# Substitutions in a nanobody against a Canna indica lectin

The binder covers a patch of strands and adjoining loops on the jacalin-type lectin domain-containing protein of Canna indica. Much of this surface comes from the two ends of the target chain, and it mixes nonpolar side chains, polar groups and exposed backbone.

Target sequence: MASEGVMPQGPWGGNRGDVWDMGTANHISNIRIYHIDVVNGISITYDNGQTFNQGQTSDLQFKELKLSDGEYVNKISGRFQYKFNENVILTQLSLATNKGQNIATPDQAGNTFSLTSEAGHKVVGFFGVTNKPSIALAAIGVNVMAT

Starting nanobody (VHH): QVQLVESGGGLVQAGGSLRLSCAASGNTKTIPVVGWYRQTPGSQRELVATIPSFDEGNAGNTNYVDSVKGRFTISGDNAKNTVYLQMSSLKPEDTAVYYCNLKEIDFPSPKAKMYWGQGTQVTVSS

The two are predicted to dock like this:
């Protein structure tokens, strides 16, 4: 149908919490990864100014990825580990772009995951799980399409 | 496997209301997230609203695009495996085909699958 060629990848992490999906867009213009000792939240802004927030995205430190025209995320990796009374939580999220930008945070240990693109994948959206008692990201996944 | 059937579309005057339904059938053993999307001719489908799972339809983690906040409400009914989109204060720019989307997440095998309905037309006249 209208979404032919878009494939979900992941999610990676735990399964306890509320599932969410930010949909897809032609261009993601801004990404913020909020953190203390874990990945606490994520904020995504599309070209039309629409912003989606999951987890804790206020009054918290973050790393930010500002994407220029023609720039897209083509690699995602991270780590997850048991935290907060045996809930699986993301302990790192790392994103890289086709134009050489890279962010990763926080710098904590955990089991690793990655999506390594050989065919040139473009991330067009995010989905995941927000852990309910801790309000941190339990899992993250991406909607991708081939470039 | 999963089949989605939308209903409740139609013609309505600006300022009016409609309630869309999305009934899911088939195997939904995993943790689903359900969303409503809309599409006008010549454009890509855009997200309207999402709700995690059919359980408790009123979970606090619903999401809306800004253009519909305060006017549209997404909810679910676990007993009927159905998700609703209550649309009020409708505007001509809400005219579109509305599609239901379900994403199943299978954590033991970290794969997600997406399912789409066939769509239901909403037309808002001035």
């Amino acid at each position: 149908m209208a979404s032919e060629g878009v494939m979900p990848q992941g999610p990676w992490g735990g399964n306890r919490g509320d599932v969410w999906d930010m949909g897809t867009a032609n261009h993601i213009s801004n990404i913020r990864i909020y953190h203390i000792d874990v990945v606490n939240g994520i904020s995504i802004t599309y070209d039309n100014g629409q912003t989606f927030n999951q987890g804790q995205t206020s009054d918290l430190q973050f790393k930010e990825l500002k994407l220029s025209d023609g720039e897209y995320v083509n690699k995602i990796s991270g780590r997850f580990q048991y935290k907060f009374n045996e809930n699986v939580i993301l302990t790192q999220l790392s994103l890289a772009t086709n134009k050489g930008q890279n962010i990763a945070t926080p710098d904590q240990a955990g089991n690793t995951f990655s999506l390594t693109s050989e065919a040139g994948h473009k991330v067009v959206g995010f989905f995941g799980v927000t852990n309910k008692p801790s309000i941190a990201l339990a899992a993250i996944g991406v909607n991708v399409m081939a470039t | 496997q999963v089949q989605l059937v939308e209903s409740g579309g139609g013609l309505v005057q600006a300022g009016g209301s409609l309630r869309l339904s999305c009934a899911a059938s088939g195997n939904t053993k995993t943790i689903p997230v359900v969303g409503w999307y809309r599409q006008t001719p010549g454009s890509q489908r855009e997200l309207v609203a999402t709700i995690p799972s059919f359980d408790e339809g009123n979970a606090g983690n619903t999401n809306y695009v800004d253009s519909v906040k305060g006017r549209f409400t997404i909810s679910g009914d676990n007993a009927k495996n159905t998700v609703y989109l209550q649309m009020s204060s409708l505007k001509p720019e809400d005219t579109a085909v509305y599609y239901c989307n379900l994403k199943e997440i299978d954590f033991p095998s970290p794969k997600a699958k997406m399912y789409w309905g066939q769509g239901t037309q909403v037309t808002v006249s001035s």

Every statement about binding here rests on a prediction, with structures and outcomes alike computed rather than measured. Numbering is sequential along each chain, not by an antibody scheme. Each candidate is built from and compared with the working design, the best so far.

## P110Y

Problem: What happens when tyrosine replaces proline 110 in the binder's CDR3?

Solution: The candidate is expected to be a stronger binder, and P110Y joins the working design. Proline only grazes target G10 and P11, whereas tyrosine rests against target P11 and G13 and hydrogen-bonds to the G13 backbone. This hold on the loop probably outweighs binder F107's lost contact with target P11.

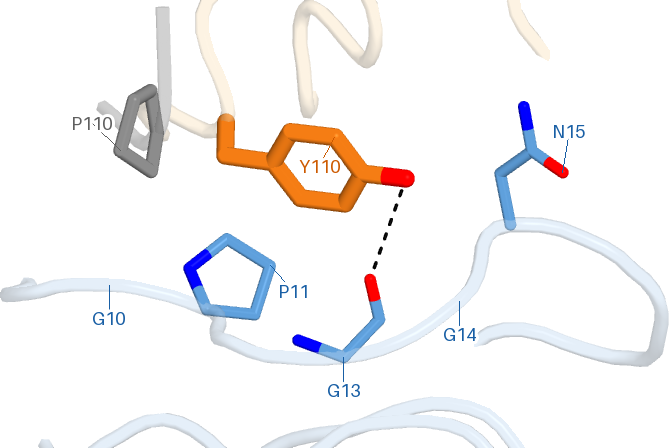
P110Y, with the old side chain gray, the new one orange and target residues, including G10, P11 and G13, blue. In every panel, a dashed line is a polar contact in that particular model; the description keeps to bonds found in a majority of the models.

## F107Y

Problem: How does adding a hydroxyl to the CDR3 ring at 107 affect the design?

Solution: A far weaker binder is expected. Phenylalanine touches target N15, V19 and V129; tyrosine keeps only N15, and binder Y110 stops resting against target G13. The hydroxyl may be poorly accommodated beside the two nonpolar valines.

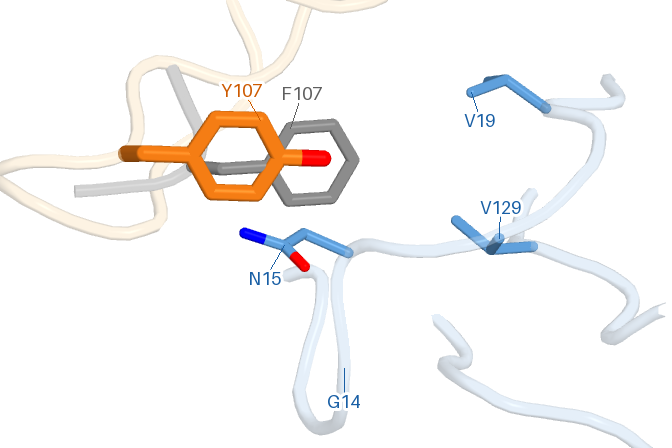
F107Y beside target N15, V19 and V129.

## K103L

Problem: Leucine replaces lysine 103 in CDR3. What follows?

Solution: This candidate is expected to bind much more weakly. Lysine lies against target D21 and F127, forming a salt bridge with D21 and a hydrogen bond to target N143. Leucine's side chain can make neither bond, a likely cause, although the candidate cannot be placed reliably on the target.

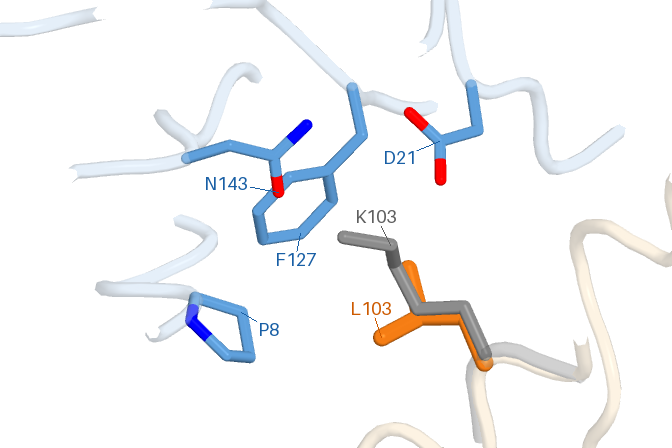
K103L laid onto the working design's pose, with target D21, F127 and N143.

## A112W

Problem: What does tryptophan do in place of CDR3 alanine 112?

Solution: It gives a much weaker predicted binder. Alanine nestles against target P8 and F127 while its backbone hydrogen-bonds to that of target G10. No dependable arrangement emerges with tryptophan, which plausibly is too bulky for so close an approach.

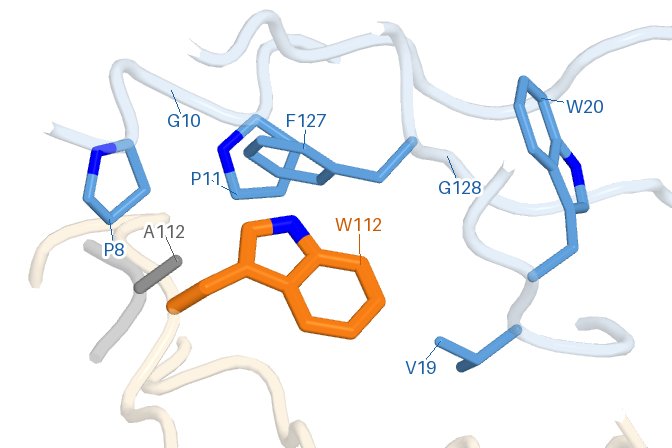
A112W near target P8, G10 and F127.

## F107L

Problem: How does leucine compare with phenylalanine at binder position 107?

Solution: Expected binding is far weaker. Leucine keeps target N15 and reaches P11 but loses V19 and V129, while binder Y110 gains target W12. Being nonpolar is apparently insufficient here without the ring's shape.

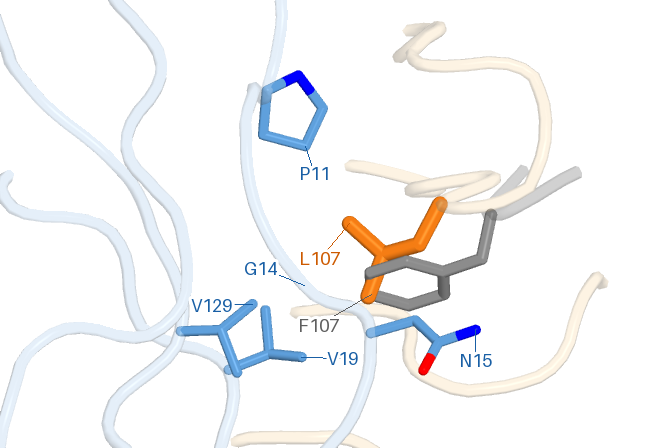
F107L with target P11, N15, V19 and V129.

## Y110L

Problem: What if the binder's tyrosine 110 becomes leucine?

Solution: The result is expected to be a weaker binder. Leucine merely brushes target G10, P11 and G13, giving up tyrosine's close fit and hydrogen bond, which probably explains the decline. Binder V65 also loses target F52.

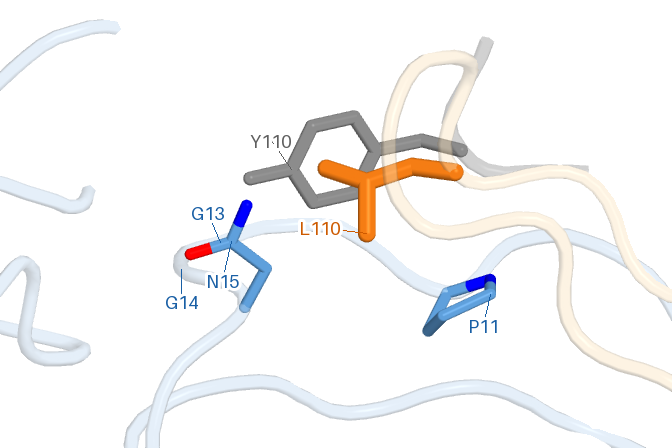
Y110L beside target P11 and G13.

## F107N

Problem: How does small, polar asparagine fare at binder position 107?

Solution: The prediction is a weaker binder. Asparagine loses target V19 and V129 and scarcely reaches N15, while binder Y110 loses both its packing and its hydrogen bond at target G13. The contacts do not explain why this costs less than tyrosine or leucine.

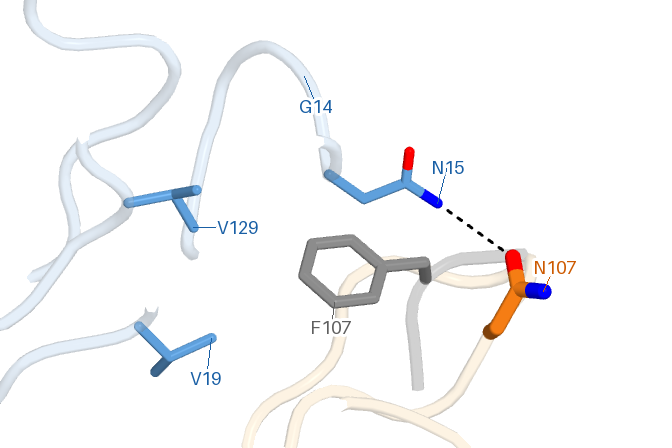
F107N near target N15, V19 and V129.

## K103I

Problem: What is the effect of isoleucine at binder position 103?

Solution: A much weaker binder is expected, with no trustworthy placement on the target. Like leucine, isoleucine cannot reproduce lysine's bonds to target D21 and N143, suggesting that a hydrocarbon chain alone does not suit this site.

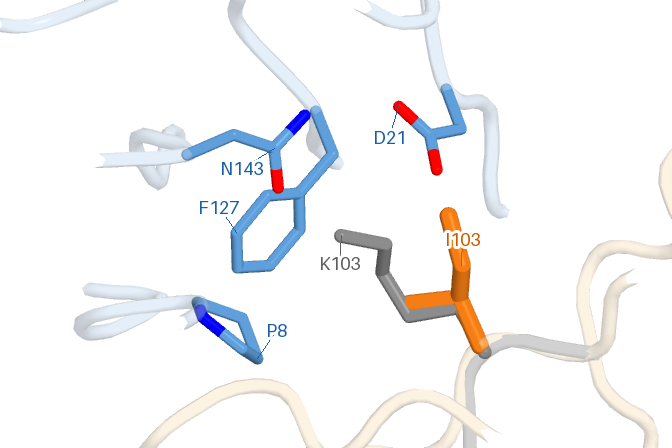
K103I laid onto the working design's pose, with target D21, F127 and N143.

## V33W

Problem: In CDR1, valine 33 becomes tryptophan. How does the candidate compare?

Solution: It is expected to be a far weaker binder. Valine sits against the target strand at V19, W20 and D21. A large indole may crowd that strand, but the modelled complex is too uncertain to show this.

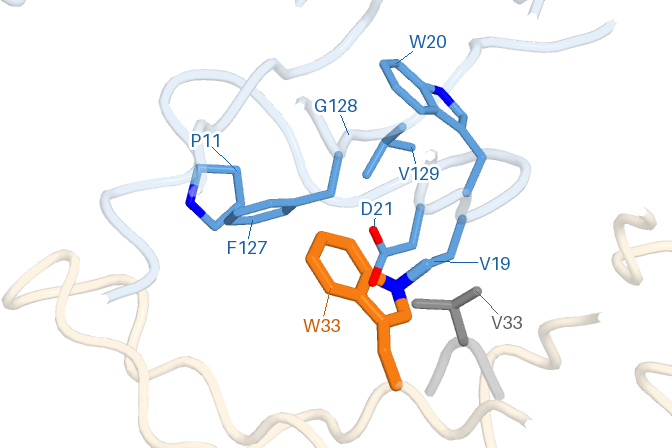
V33W with target V19, W20 and D21.

## N58T

Problem: What comes of exchanging asparagine 58 for threonine in CDR2?

Solution: Predicted binding is about the same, and the substitution is not kept. Asparagine only skims target D18, and threonine has no consistent partner, so the position seems peripheral. New contacts from binder F107 to target P11 and binder Y110 to target W12 bring no evident benefit.

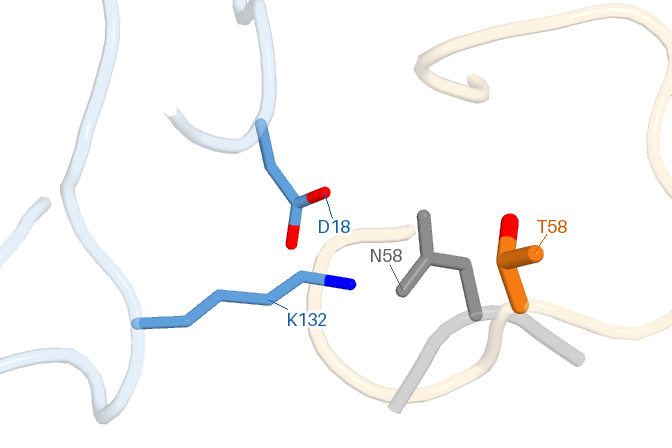
N58T near target D18 and K132.

## Y110N

Problem: How does asparagine compare with tyrosine at binder position 110?

Solution: The two are expected to bind similarly, and tyrosine stays. Asparagine touches target P11 and hydrogen-bonds to the backbone at both P11 and G13. The extra bond may compensate for the missing ring.

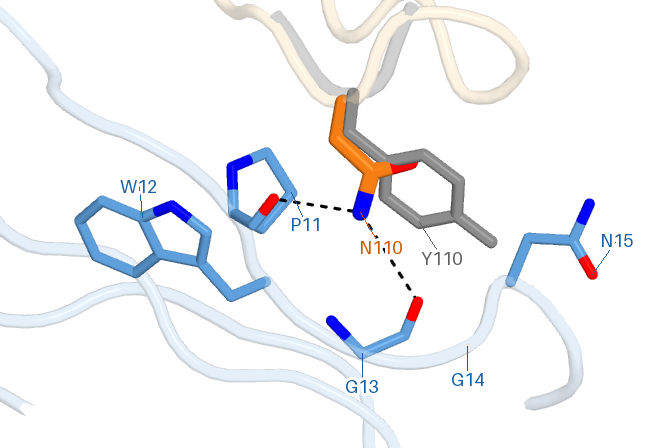
Y110N beside target P11, W12 and G13.

## K103R

Problem: What happens when arginine, also positively charged, replaces the binder's lysine 103?

Solution: The candidate is expected to be a much weaker binder. Arginine retains the salt bridge to target D21, the hydrogen bond to N143 and the contact with F127. Elsewhere, binder V33 loses target D21 and binder Y110 loses target P11. The larger group may shift the interface, though these contacts hardly explain so large a drop.

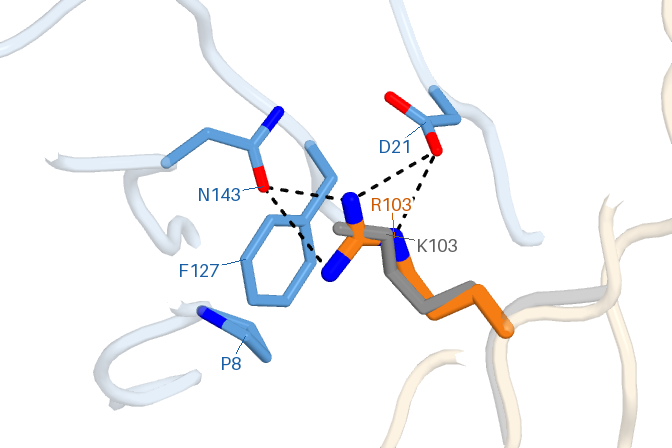
K103R with target D21, F127 and N143.

## Y110M

Problem: What does flexible methionine do at binder position 110?

Solution: It leaves expected binding essentially unchanged and is not carried forward. Methionine lies along target P11, W12 and G13, perhaps offsetting the lost hydrogen bond with broader contact. Binder R45 and Y99 also pick up target M1.

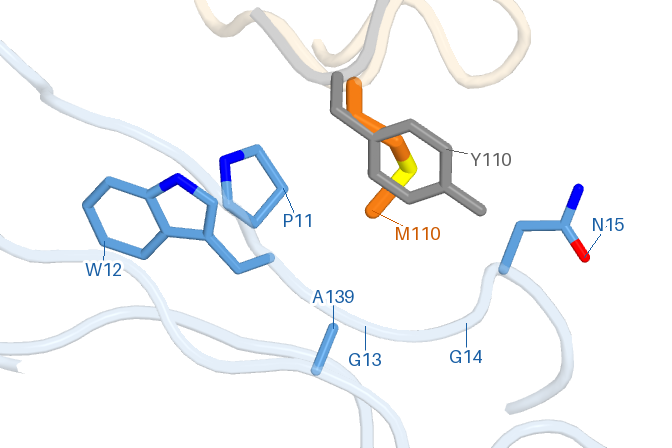
Y110M beside target P11, W12 and G13.

## K111R

Problem: Arginine replaces lysine 111 in CDR3. What is the result?

Solution: A comparable binder is predicted, so lysine remains. Either residue makes only glancing contact with target G10, which probably explains the indifference. Binder Y110 gains target W12 without clear effect.

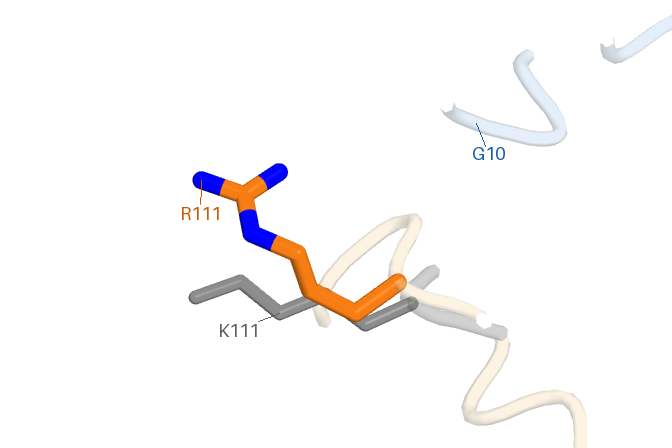
K111R near target G10.

## I105Y

Problem: How does the design respond to tyrosine in place of CDR3 isoleucine 105?

Solution: It is expected to become a weaker binder. Tyrosine keeps isoleucine's contacts with target P11 and F127 and adds V19. Binder F107 gains target P11, binder Y110 trades target G13 and its hydrogen bond for W12, and binder A112 loses target F127. A hydroxyl in this nonpolar patch may cost more than the added contact returns.

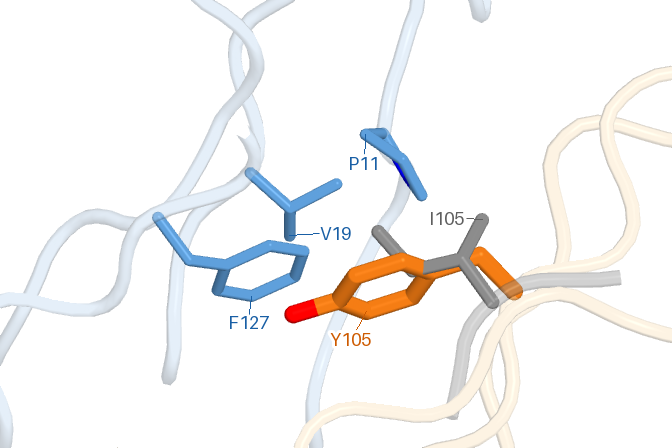
I105Y with target P11, V19 and F127.

## I105F

Problem: How does phenylalanine compare with isoleucine at binder position 105?

Solution: A stronger binder is expected, and I105F joins P110Y in the working design. The ring keeps target P11 and F127 and adds both V19 and V129. Binder F107 gains target P11, while binder Y110 exchanges target G13, hydrogen bond included, for W12 and F80. Since tyrosine at 105 also costs that bond, its hydroxyl is the likelier reason the two rings fare differently.

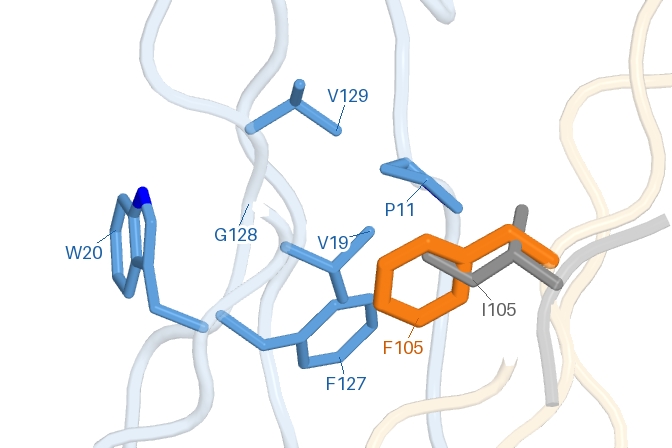
I105F with target P11, V19, F127 and V129.

## P32F

Problem: What follows when phenylalanine replaces proline 32 in CDR1?

Solution: This is expected to be a stronger binder, and P32F is kept. Proline has no lasting target contact, and phenylalanine only grazes target V19. Binder R45 gains contact with target S3, as does binder K103 with target D21. The benefit may be indirect, through loop shape, but the contacts leave the cause open.

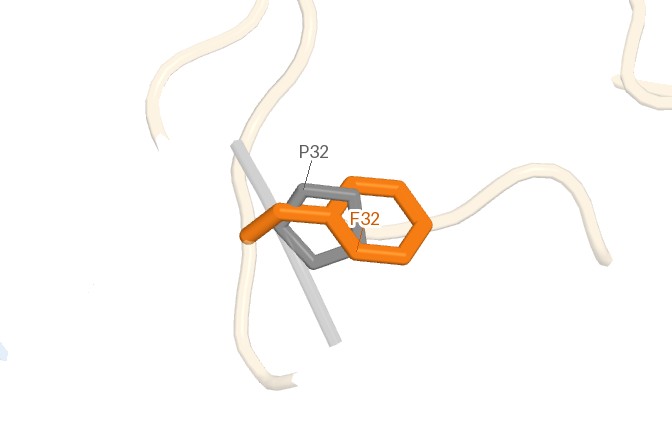
P32F, with no target residue close enough to be drawn.

## P32F+I105F+P110Y

The best design overall carries these three substitutions. It is expected to be a far stronger binder than the starting nanobody, and its interface is modelled with confidence.

Final sequence: QVQLVESGGGLVQAGGSLRLSCAASGNTKTIFVVGWYRQTPGSQRELVATIPSFDEGNAGNTNYVDSVKGRFTISGDNAKNTVYLQMSSLKPEDTAVYYCNLKEFDFPSYKAKMYWGQGTQVTVSS

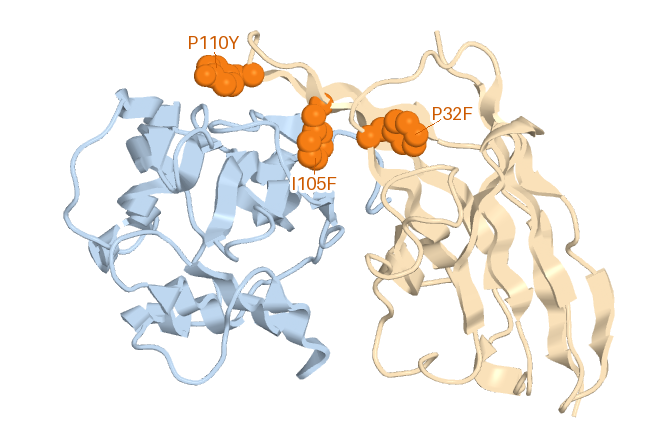
The whole final complex, with the target pale blue, the binder pale orange and the P32F+I105F+P110Y side chains as orange spheres.

## What this target wants from a binder

The predictions favor an interface carried largely by CDR3. They prefer lysine at binder 103, facing target D21 and N143, and phenylalanine at 105, covering target P11, V19, F127 and V129. At binder 107, beside target N15, phenylalanine outperforms every alternative tried. Binder 110 appears to need a firm hold on the target loop around P11, which tyrosine, methionine and asparagine supply in different ways.

The predictions also favor keeping binder V33 and A112 compact, with phenylalanine at 32. They argue against tryptophan at binder 33 or 112, tyrosine at 105 or 107, proline or leucine at 110, and leucine, isoleucine or even arginine at 103.